# Side-chain changes in a minibinder against PasA

The target was the PasA protein from Microbulbifer.

Target sequence: MSNPYTGAVASALRKSQLLLEGEGGPALRQAAVQEGAMVQLWRAYRAFLCELAFQLQLGCEPESASELKERAVARGMACAEAVELLELLGDPGSWLSQLQAAWLQLWKFSGGRSEGNRGGDNLIPLQNLSTAEIPVLNEELLQTWRGALEELVRRQRAHMEEW

Starting binder sequence: SREARKIREARELYFRGYRYLNKKLGGLFTDEEAEAIAAYEVERLSPEEIEEILRDPESTKRDFRRLARMLPLNRERIARELREALRRAQ

Predicted structure:
Amino acid sequence: MSNPYTGAVASALRKSQLLLEGEGGPALRQAAVQEGAMVQLWRAYRAFLCELAFQLQLGCEPESASELKERAVARGMACAEAVELLELLGDPGSWLSQLQAAWLQLWKFSGGRSEGNRGGDNLIPLQNLSTAEIPVLNEELLQTWRGALEELVRRQRAHMEEW
Amino acid sequence: SREARKIREARELYFRGYRYLNKKLGGLFTDEEAEAIAAYEVERLSPEEIEEILRDPESTKRDFRRLARMLPLNRERIARELREALRRAQ
């Protein structure tokens, strides 16, 4: 029986790859492509949560690894896949926590002014450290995240198919 | 005969399920004991139930995978239930 979310994961991963293969061009075009690729990676991750829930017959589309775990435990089941995801998300140096941070940053429209900005050029030192939790997007980083997500999906699928 | 073949197929499916579950338990019983449990359970099935199992073997596989995922939270209870099933099968 085919899992209806497997195709969504594959499609989002492929779209991310296609975007990264495009030429960058002017700075704004390059940013648009990189942000689009990141959105597709997050979409692939979200679809994979649903793939896992479907495999476990949870009857839901979880929006987080925490929700996936909670729903499995409510049915008396351990979900090592969700536990691994939560461990990655709890590690600020992990590729998944960085991807999540990049996704969350996409929706912060008014970040750039603070009461401290009136005091001078403090922003230059902050620029050196200001994105410690959110790395600057570039093709190399996005390819690293895509490769890591692909490997995690492959490995967890193999474990789910054991019988 | 056709009916004997179906019974053998159902027993093989259940044997593979119990062997899989036993592997996750760390070898609670032998392969022969897994076969005994499978045989006992299939012997209690009607021809209609056997047909249903063979029509949708994925449902049976999902049941065993679900049991395996319950082990980290329910190991002692499930182990006890399997030992009782073995006792009945002997």

All structures and all shifts in binding described here were computed, and none was checked by experiment.

## Binder helix 4 and the target's C-terminus

The first mutant combined K61D and N74G in the binder's helix 4, and its predicted affinity fell. K61 had rested against the target's terminal W163, whereas N74 only grazed target G76. Aspartate lacks lysine's long hydrocarbon stem, and glycine can loosen a helix, but the mutant could not be placed reliably and neither explanation could be checked. The starting design remained the parent sequence, which was replaced only when a mutant outscored it.

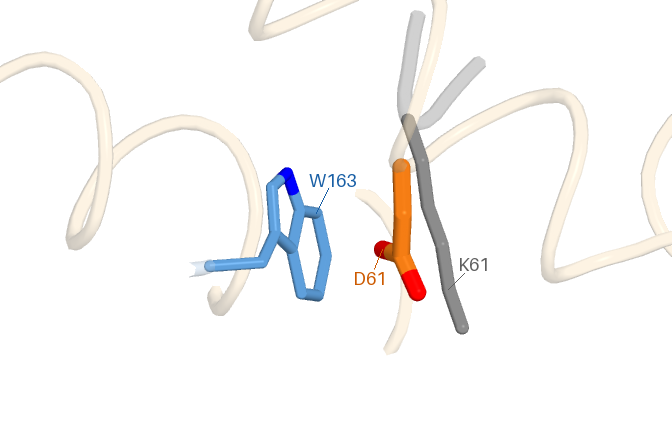
K61D beside target W163, with the mutant laid onto the parent's pose, the old side chain in gray, the new one in orange and target residues in blue. In every panel, a dashed line is a polar contact in that particular model; the description keeps to bonds found in a majority of the models.

R65F with R66F left predicted affinity essentially unchanged. Binder position 65 moved from target W163 to L56 and M160. Position 66 gave up a hydrogen bond to target Q57 and escaped the like charge of target R75, and its new ring lay against L56, Q57 and M77. Gains and losses may have cancelled, and neither change was kept.

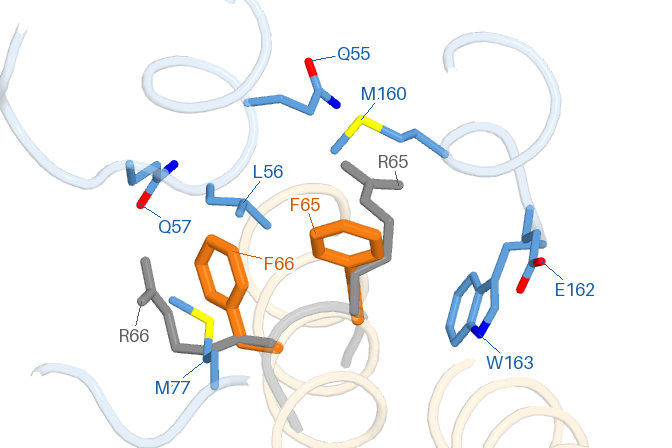
R65F and R66F with target Q55, L56, Q57, M77, M160, E162 and W163.

The mutant carrying L13I and R69F scored below the parent in the prediction. Binder L13, in helix 1, had only brushed target W163. R69 had done much more, lying across target L56 and M77, pairing its backbone with that of A78 and forming a salt bridge with E81. Phenylalanine cannot form that bridge, which made R69F the likelier cause, although the mutant's pose was uncertain.

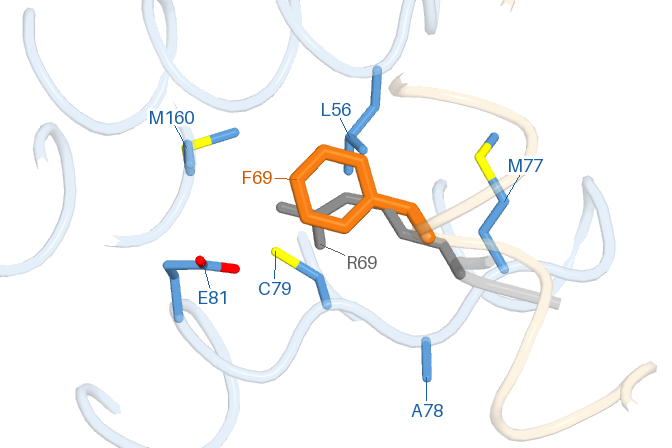
R69F with target L56, M77, A78, C79, E81 and M160.

K61R together with L73F was predicted to destabilize the complex. Arginine preserved the charge of the binder's lysine beside target W163, while phenylalanine enlarged a residue that had skimmed the target's G76–A78 loop. Either bulkier group might have fitted poorly, but no dependable pose emerged to distinguish them.

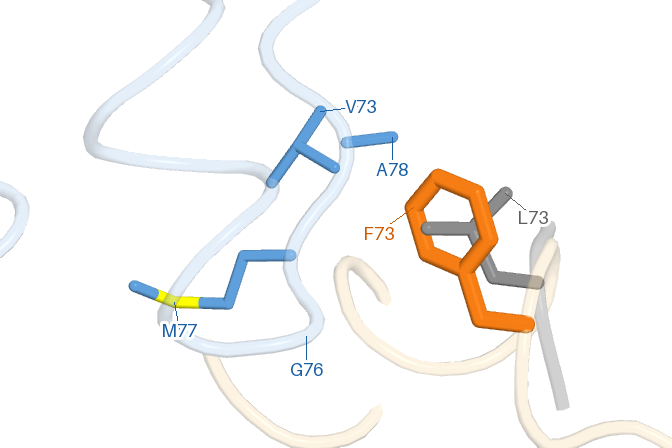
L73F with target V73, G76, M77 and A78.

## The patch around target M77

With R66L alone, predicted affinity rose sharply. The binder's arginine had hydrogen-bonded to target Q57 and touched M77, but it also held a positive charge near target R75. Leucine settled against L56 and Q57, and binder L73 gained contact with target G76. Nonpolar packing and relief from repulsion apparently outweighed the lost hydrogen bond. This mutant became the parent sequence.

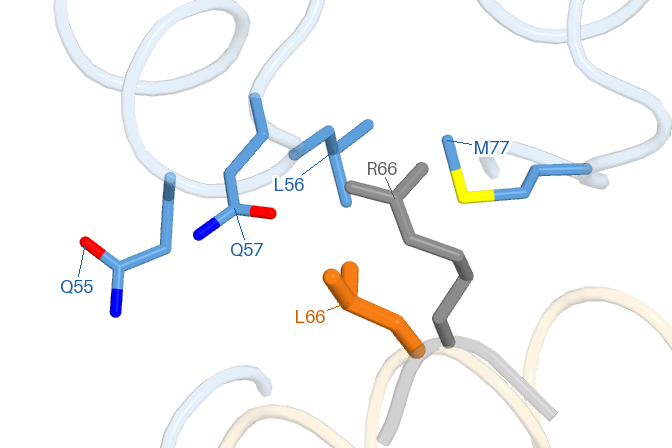
R66L with target Q55, L56, Q57 and M77.

P72E and L73V, made together, were expected to hurt binding severely. Binder P72 had sat against target A78, and binder L73 against the target's V73 and G76. A charged group beside alanine and a shorter side chain at position 73 could each have weakened this nonpolar contact, though the mutant's placement was unresolved.

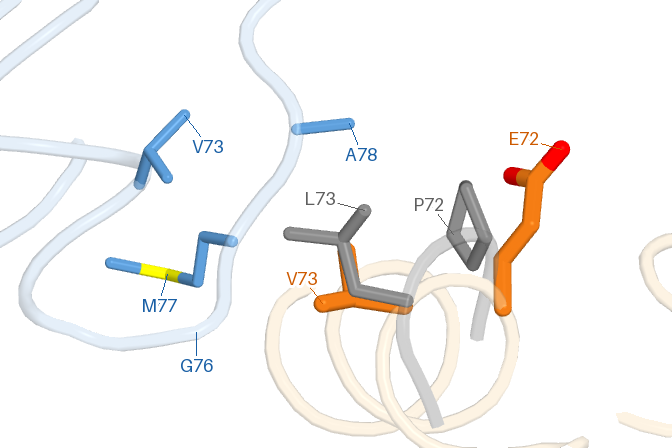
P72E and L73V, laid onto the parent's pose, with target V73, G76, M77 and A78.

M70A came out behind in the prediction. The binder's methionine had lightly touched target R75, G76 and M77, and alanine retained only a faint contact with G76. Even this loose covering of the loop seemed to contribute.

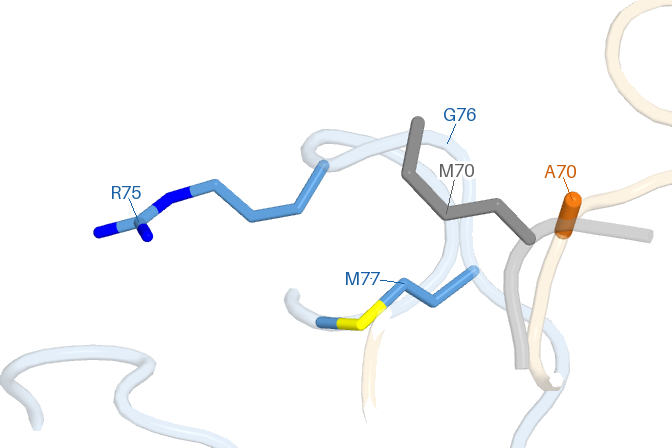
M70A with target R75, G76 and M77.

Predicted affinity fell steeply when R62L was paired with R69A. Binder R62 had made only glancing contact with target M1 and Q57. Alanine at position 69, however, could neither reach target E81 nor cover L56 and M77 as arginine had. That was the more plausible source of the loss, but the changes were not separated and the modelled pose was unreliable.

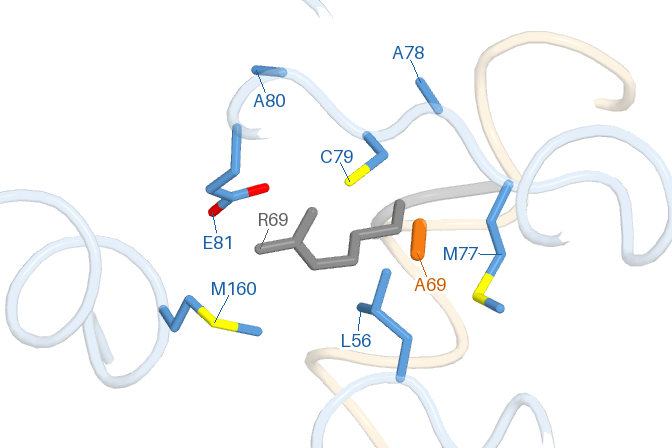
R69A, laid onto the parent's pose, with target L56, M77, A78, C79, A80, E81 and M160.

## Binder helix 1 and the Q55–Q57 edge of the target

The combination of L13E and R62Q was predicted to stabilize the complex. Binder E13 made no lasting contact with the target, whereas Q62 hydrogen-bonded to both the side chain and the backbone of target Q55, as suits an amide that can donate and accept. Binder R65 also gained a hydrogen bond to the backbone of target E161, while binder R16 slipped away from W163. The contacts pointed toward Q62 without isolating its effect. Both changes entered the parent sequence.

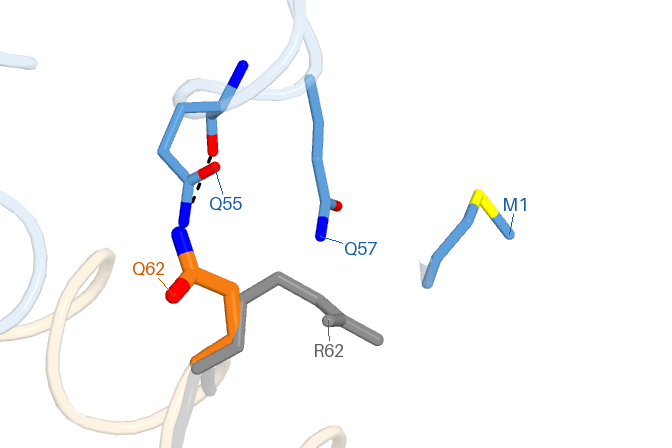
R62Q with target M1, Q55 and Q57.

Y20L with R69H scored far below the parent in the prediction. Leucine at binder position 20 still touched target W163. Histidine kept the backbone pairing with target A78 and the packing on L56 and M77, and added M160, but the salt bridge to E81 disappeared. Elsewhere, binder R65 lost its bond to the target's E162 backbone, and contact with M77 passed from binder L66 to L73. Packing at position 69 may not have made up for the missing charge, although Y20L could also have contributed.

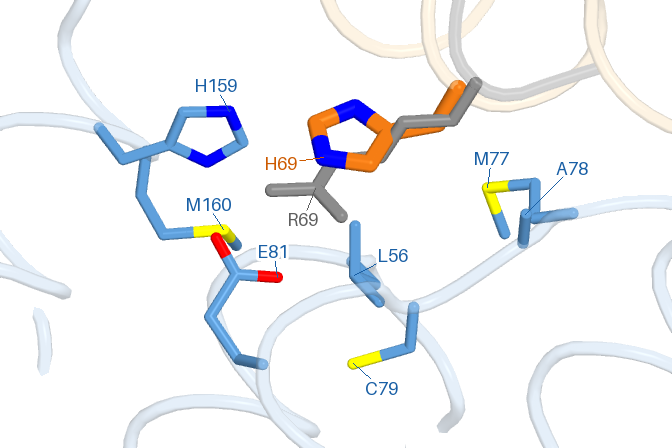
R69H with target L56, M77, A78, C79, E81, H159 and M160.

Y20L was next combined with the reversion L66R, and the pair was predicted to destabilize the complex strongly. Binder L20 again lay against target W163. R66 recovered its hydrogen bond to target Q57 but left L56, and binder Q62 lost its hold on the Q55 backbone. New salt bridges from binder K23 to target E162 and from binder R65 to target E161 did not compensate, nor did renewed packing of binder R16 on W163.

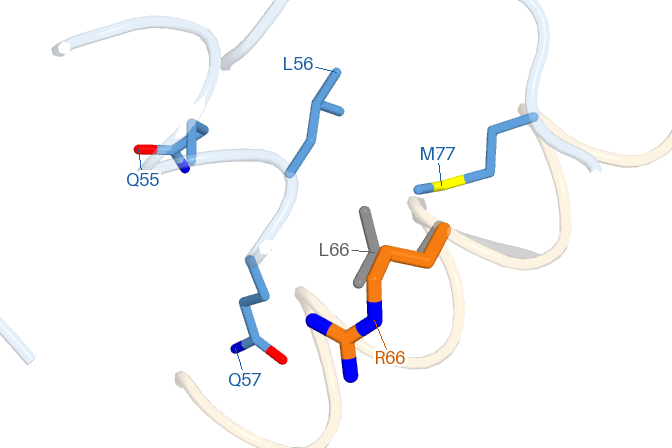
L66R with target Q55, L56, Q57 and M77.

Q62M with L66R also came out far behind in the prediction. Methionine touched target M1 and Q55 but could not reproduce glutamine's hydrogen bonds, and arginine again traded contact with target L56 for a bond to Q57. The result agreed with a preference for leucine at binder position 66, leaving the separate cost of Q62M unknown.

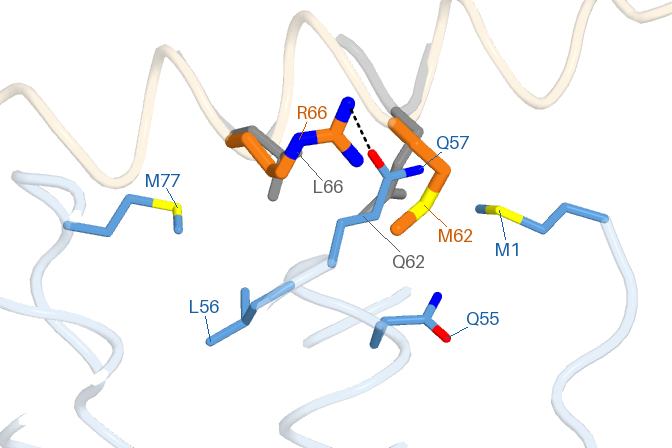
Q62M and L66R with target M1, Q55, L56, Q57 and M77.

R16F and A79L together were expected to help binding. Binder F16, like the arginine before it, only grazed target W163, and position 79 in helix 4 had no persistent target contact before or after. The contacts did not explain the gain. Both changes were carried into the parent sequence.

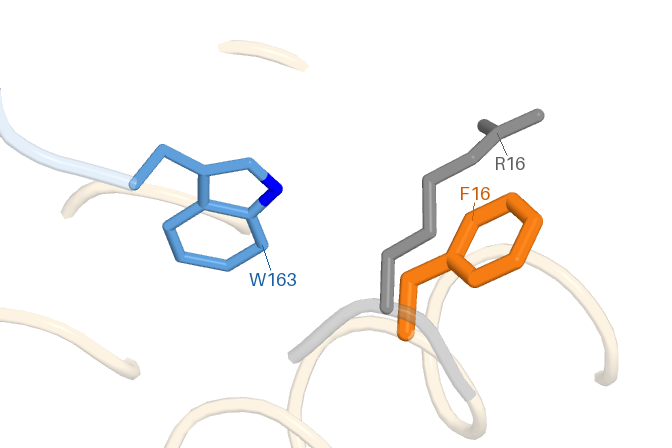
R16F beside target W163.

## Along helix 4, between target A78 and W163

R69S with L73N lowered predicted affinity greatly, and the mutant had no trustworthy pose. Serine was too short to replace binder R69 against target L56, M77 and E81, while asparagine put a polar group where binder L73 had covered target G76. Either change could have been responsible.

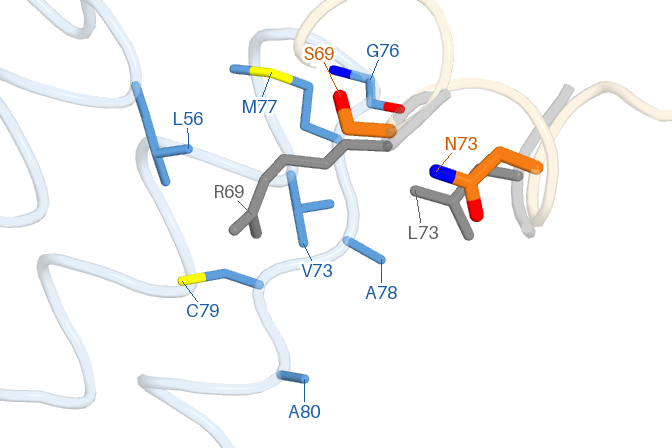
R69S and L73N, laid onto the parent's pose, with target L56, V73, G76, M77, A78, C79 and A80.

The single change R65I scored far below the parent in the prediction. The binder's arginine had hydrogen-bonded to the backbone of target E161 and E162 while lying against E161 and W163. Isoleucine kept only the W163 contact, suggesting that the polar tip mattered. R65F had been tolerated earlier, but alongside R66F and in a parent that lacked these bonds.

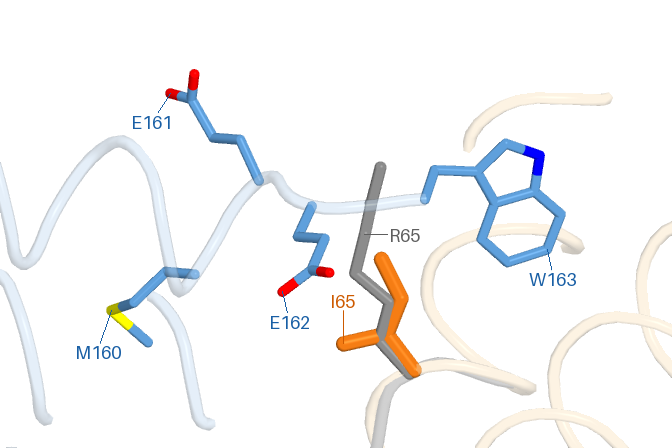
R65I with target M160, E161, E162 and W163.

P72A was predicted to destabilize the complex severely. The binder's proline had fitted against target A78, and its ring may have supplied both a contact surface and a backbone shape that alanine could not. The mutant could not be positioned with confidence, so this remained an inference.

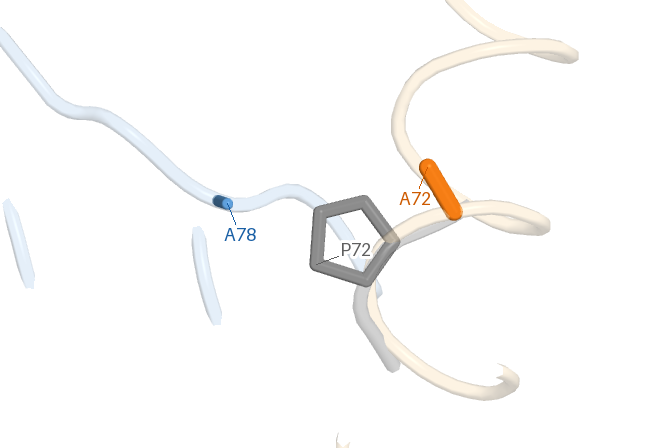
P72A, laid onto the parent's pose, beside target A78.

With L66T, predicted affinity fell sharply. Binder L66 had spanned target L56, Q57 and M77, whereas the shorter, more polar threonine scarcely reached M77. Avoiding a positive charge thus appeared insufficient, and the site also seemed to need nonpolar bulk.

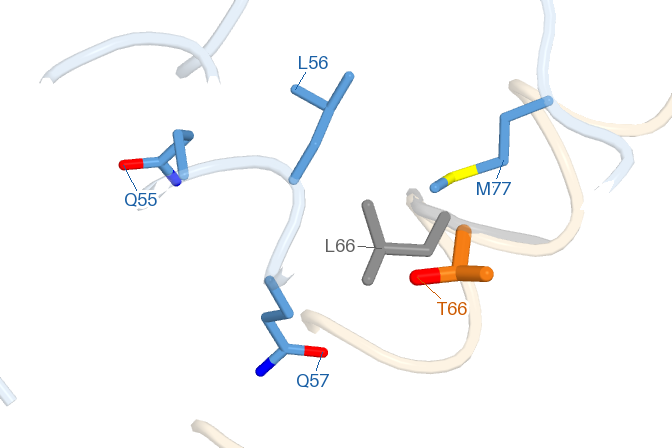
L66T with target Q55, L56, Q57 and M77.

K61A was expected to hurt binding greatly. Alanine still touched target W163, so the contacts alone did not account for the size of the loss. The binder's lysine may have covered the ring more fully or offered a favorable charge, although the earlier mutant containing K61R, confounded by L73F, had also fallen behind.

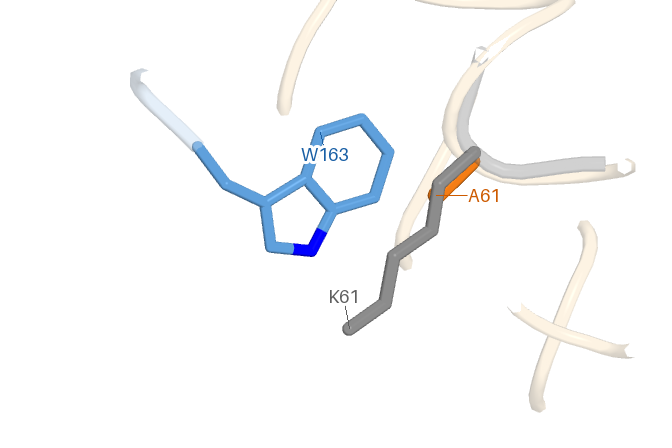
K61A beside target W163.

## What the predictions favored at this surface

The best design carried L13E, R16F, R62Q, R66L and A79L. Its predicted affinity was far above that of the starting design, and its interface was modelled with confidence.

Final binder sequence: SREARKIREAREEYFFGYRYLNKKLGGLFTDEEAEAIAAYEVERLSPEEIEEILRDPESTKQDFRLLARMLPLNRERILRELREALRRAQ

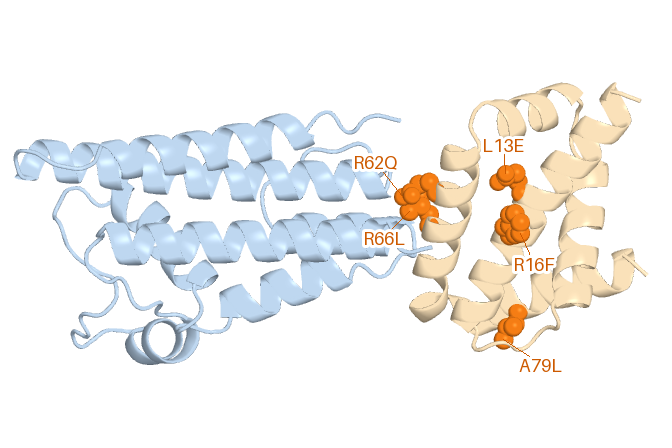
The whole final complex, with the target in pale blue, the binder in pale orange and the side chains that differ from the start as orange spheres.

Helix 4 carried most of the interface. The predictions favored leucine at binder position 66, against target L56, Q57 and M77, and arginine at position 69, where it combined packing with a salt bridge to target E81. Every mutant that replaced R69 fell behind, though each carried a second change. Along the target's G76–A78 loop, the predictions favored keeping binder P72 and M70 and, less certainly, L73.

At the target's C-terminus, they favored binder K61 against W163 and R65 bonded to the E161–E162 backbone. Binder Y20 and F64 also lay against W163, and K24 paired with target E162, but none was tested alone. Glutamine at position 62 appeared to suit target Q55.

The predictions argued against a positive charge or a small polar residue at position 66, isoleucine at 65, and alanine at 61, 70 or 72. Overall, they favored nonpolar side chains over the target's L56 and M77 patch, with long polar ones reaching the acidic residues and exposed backbone around it.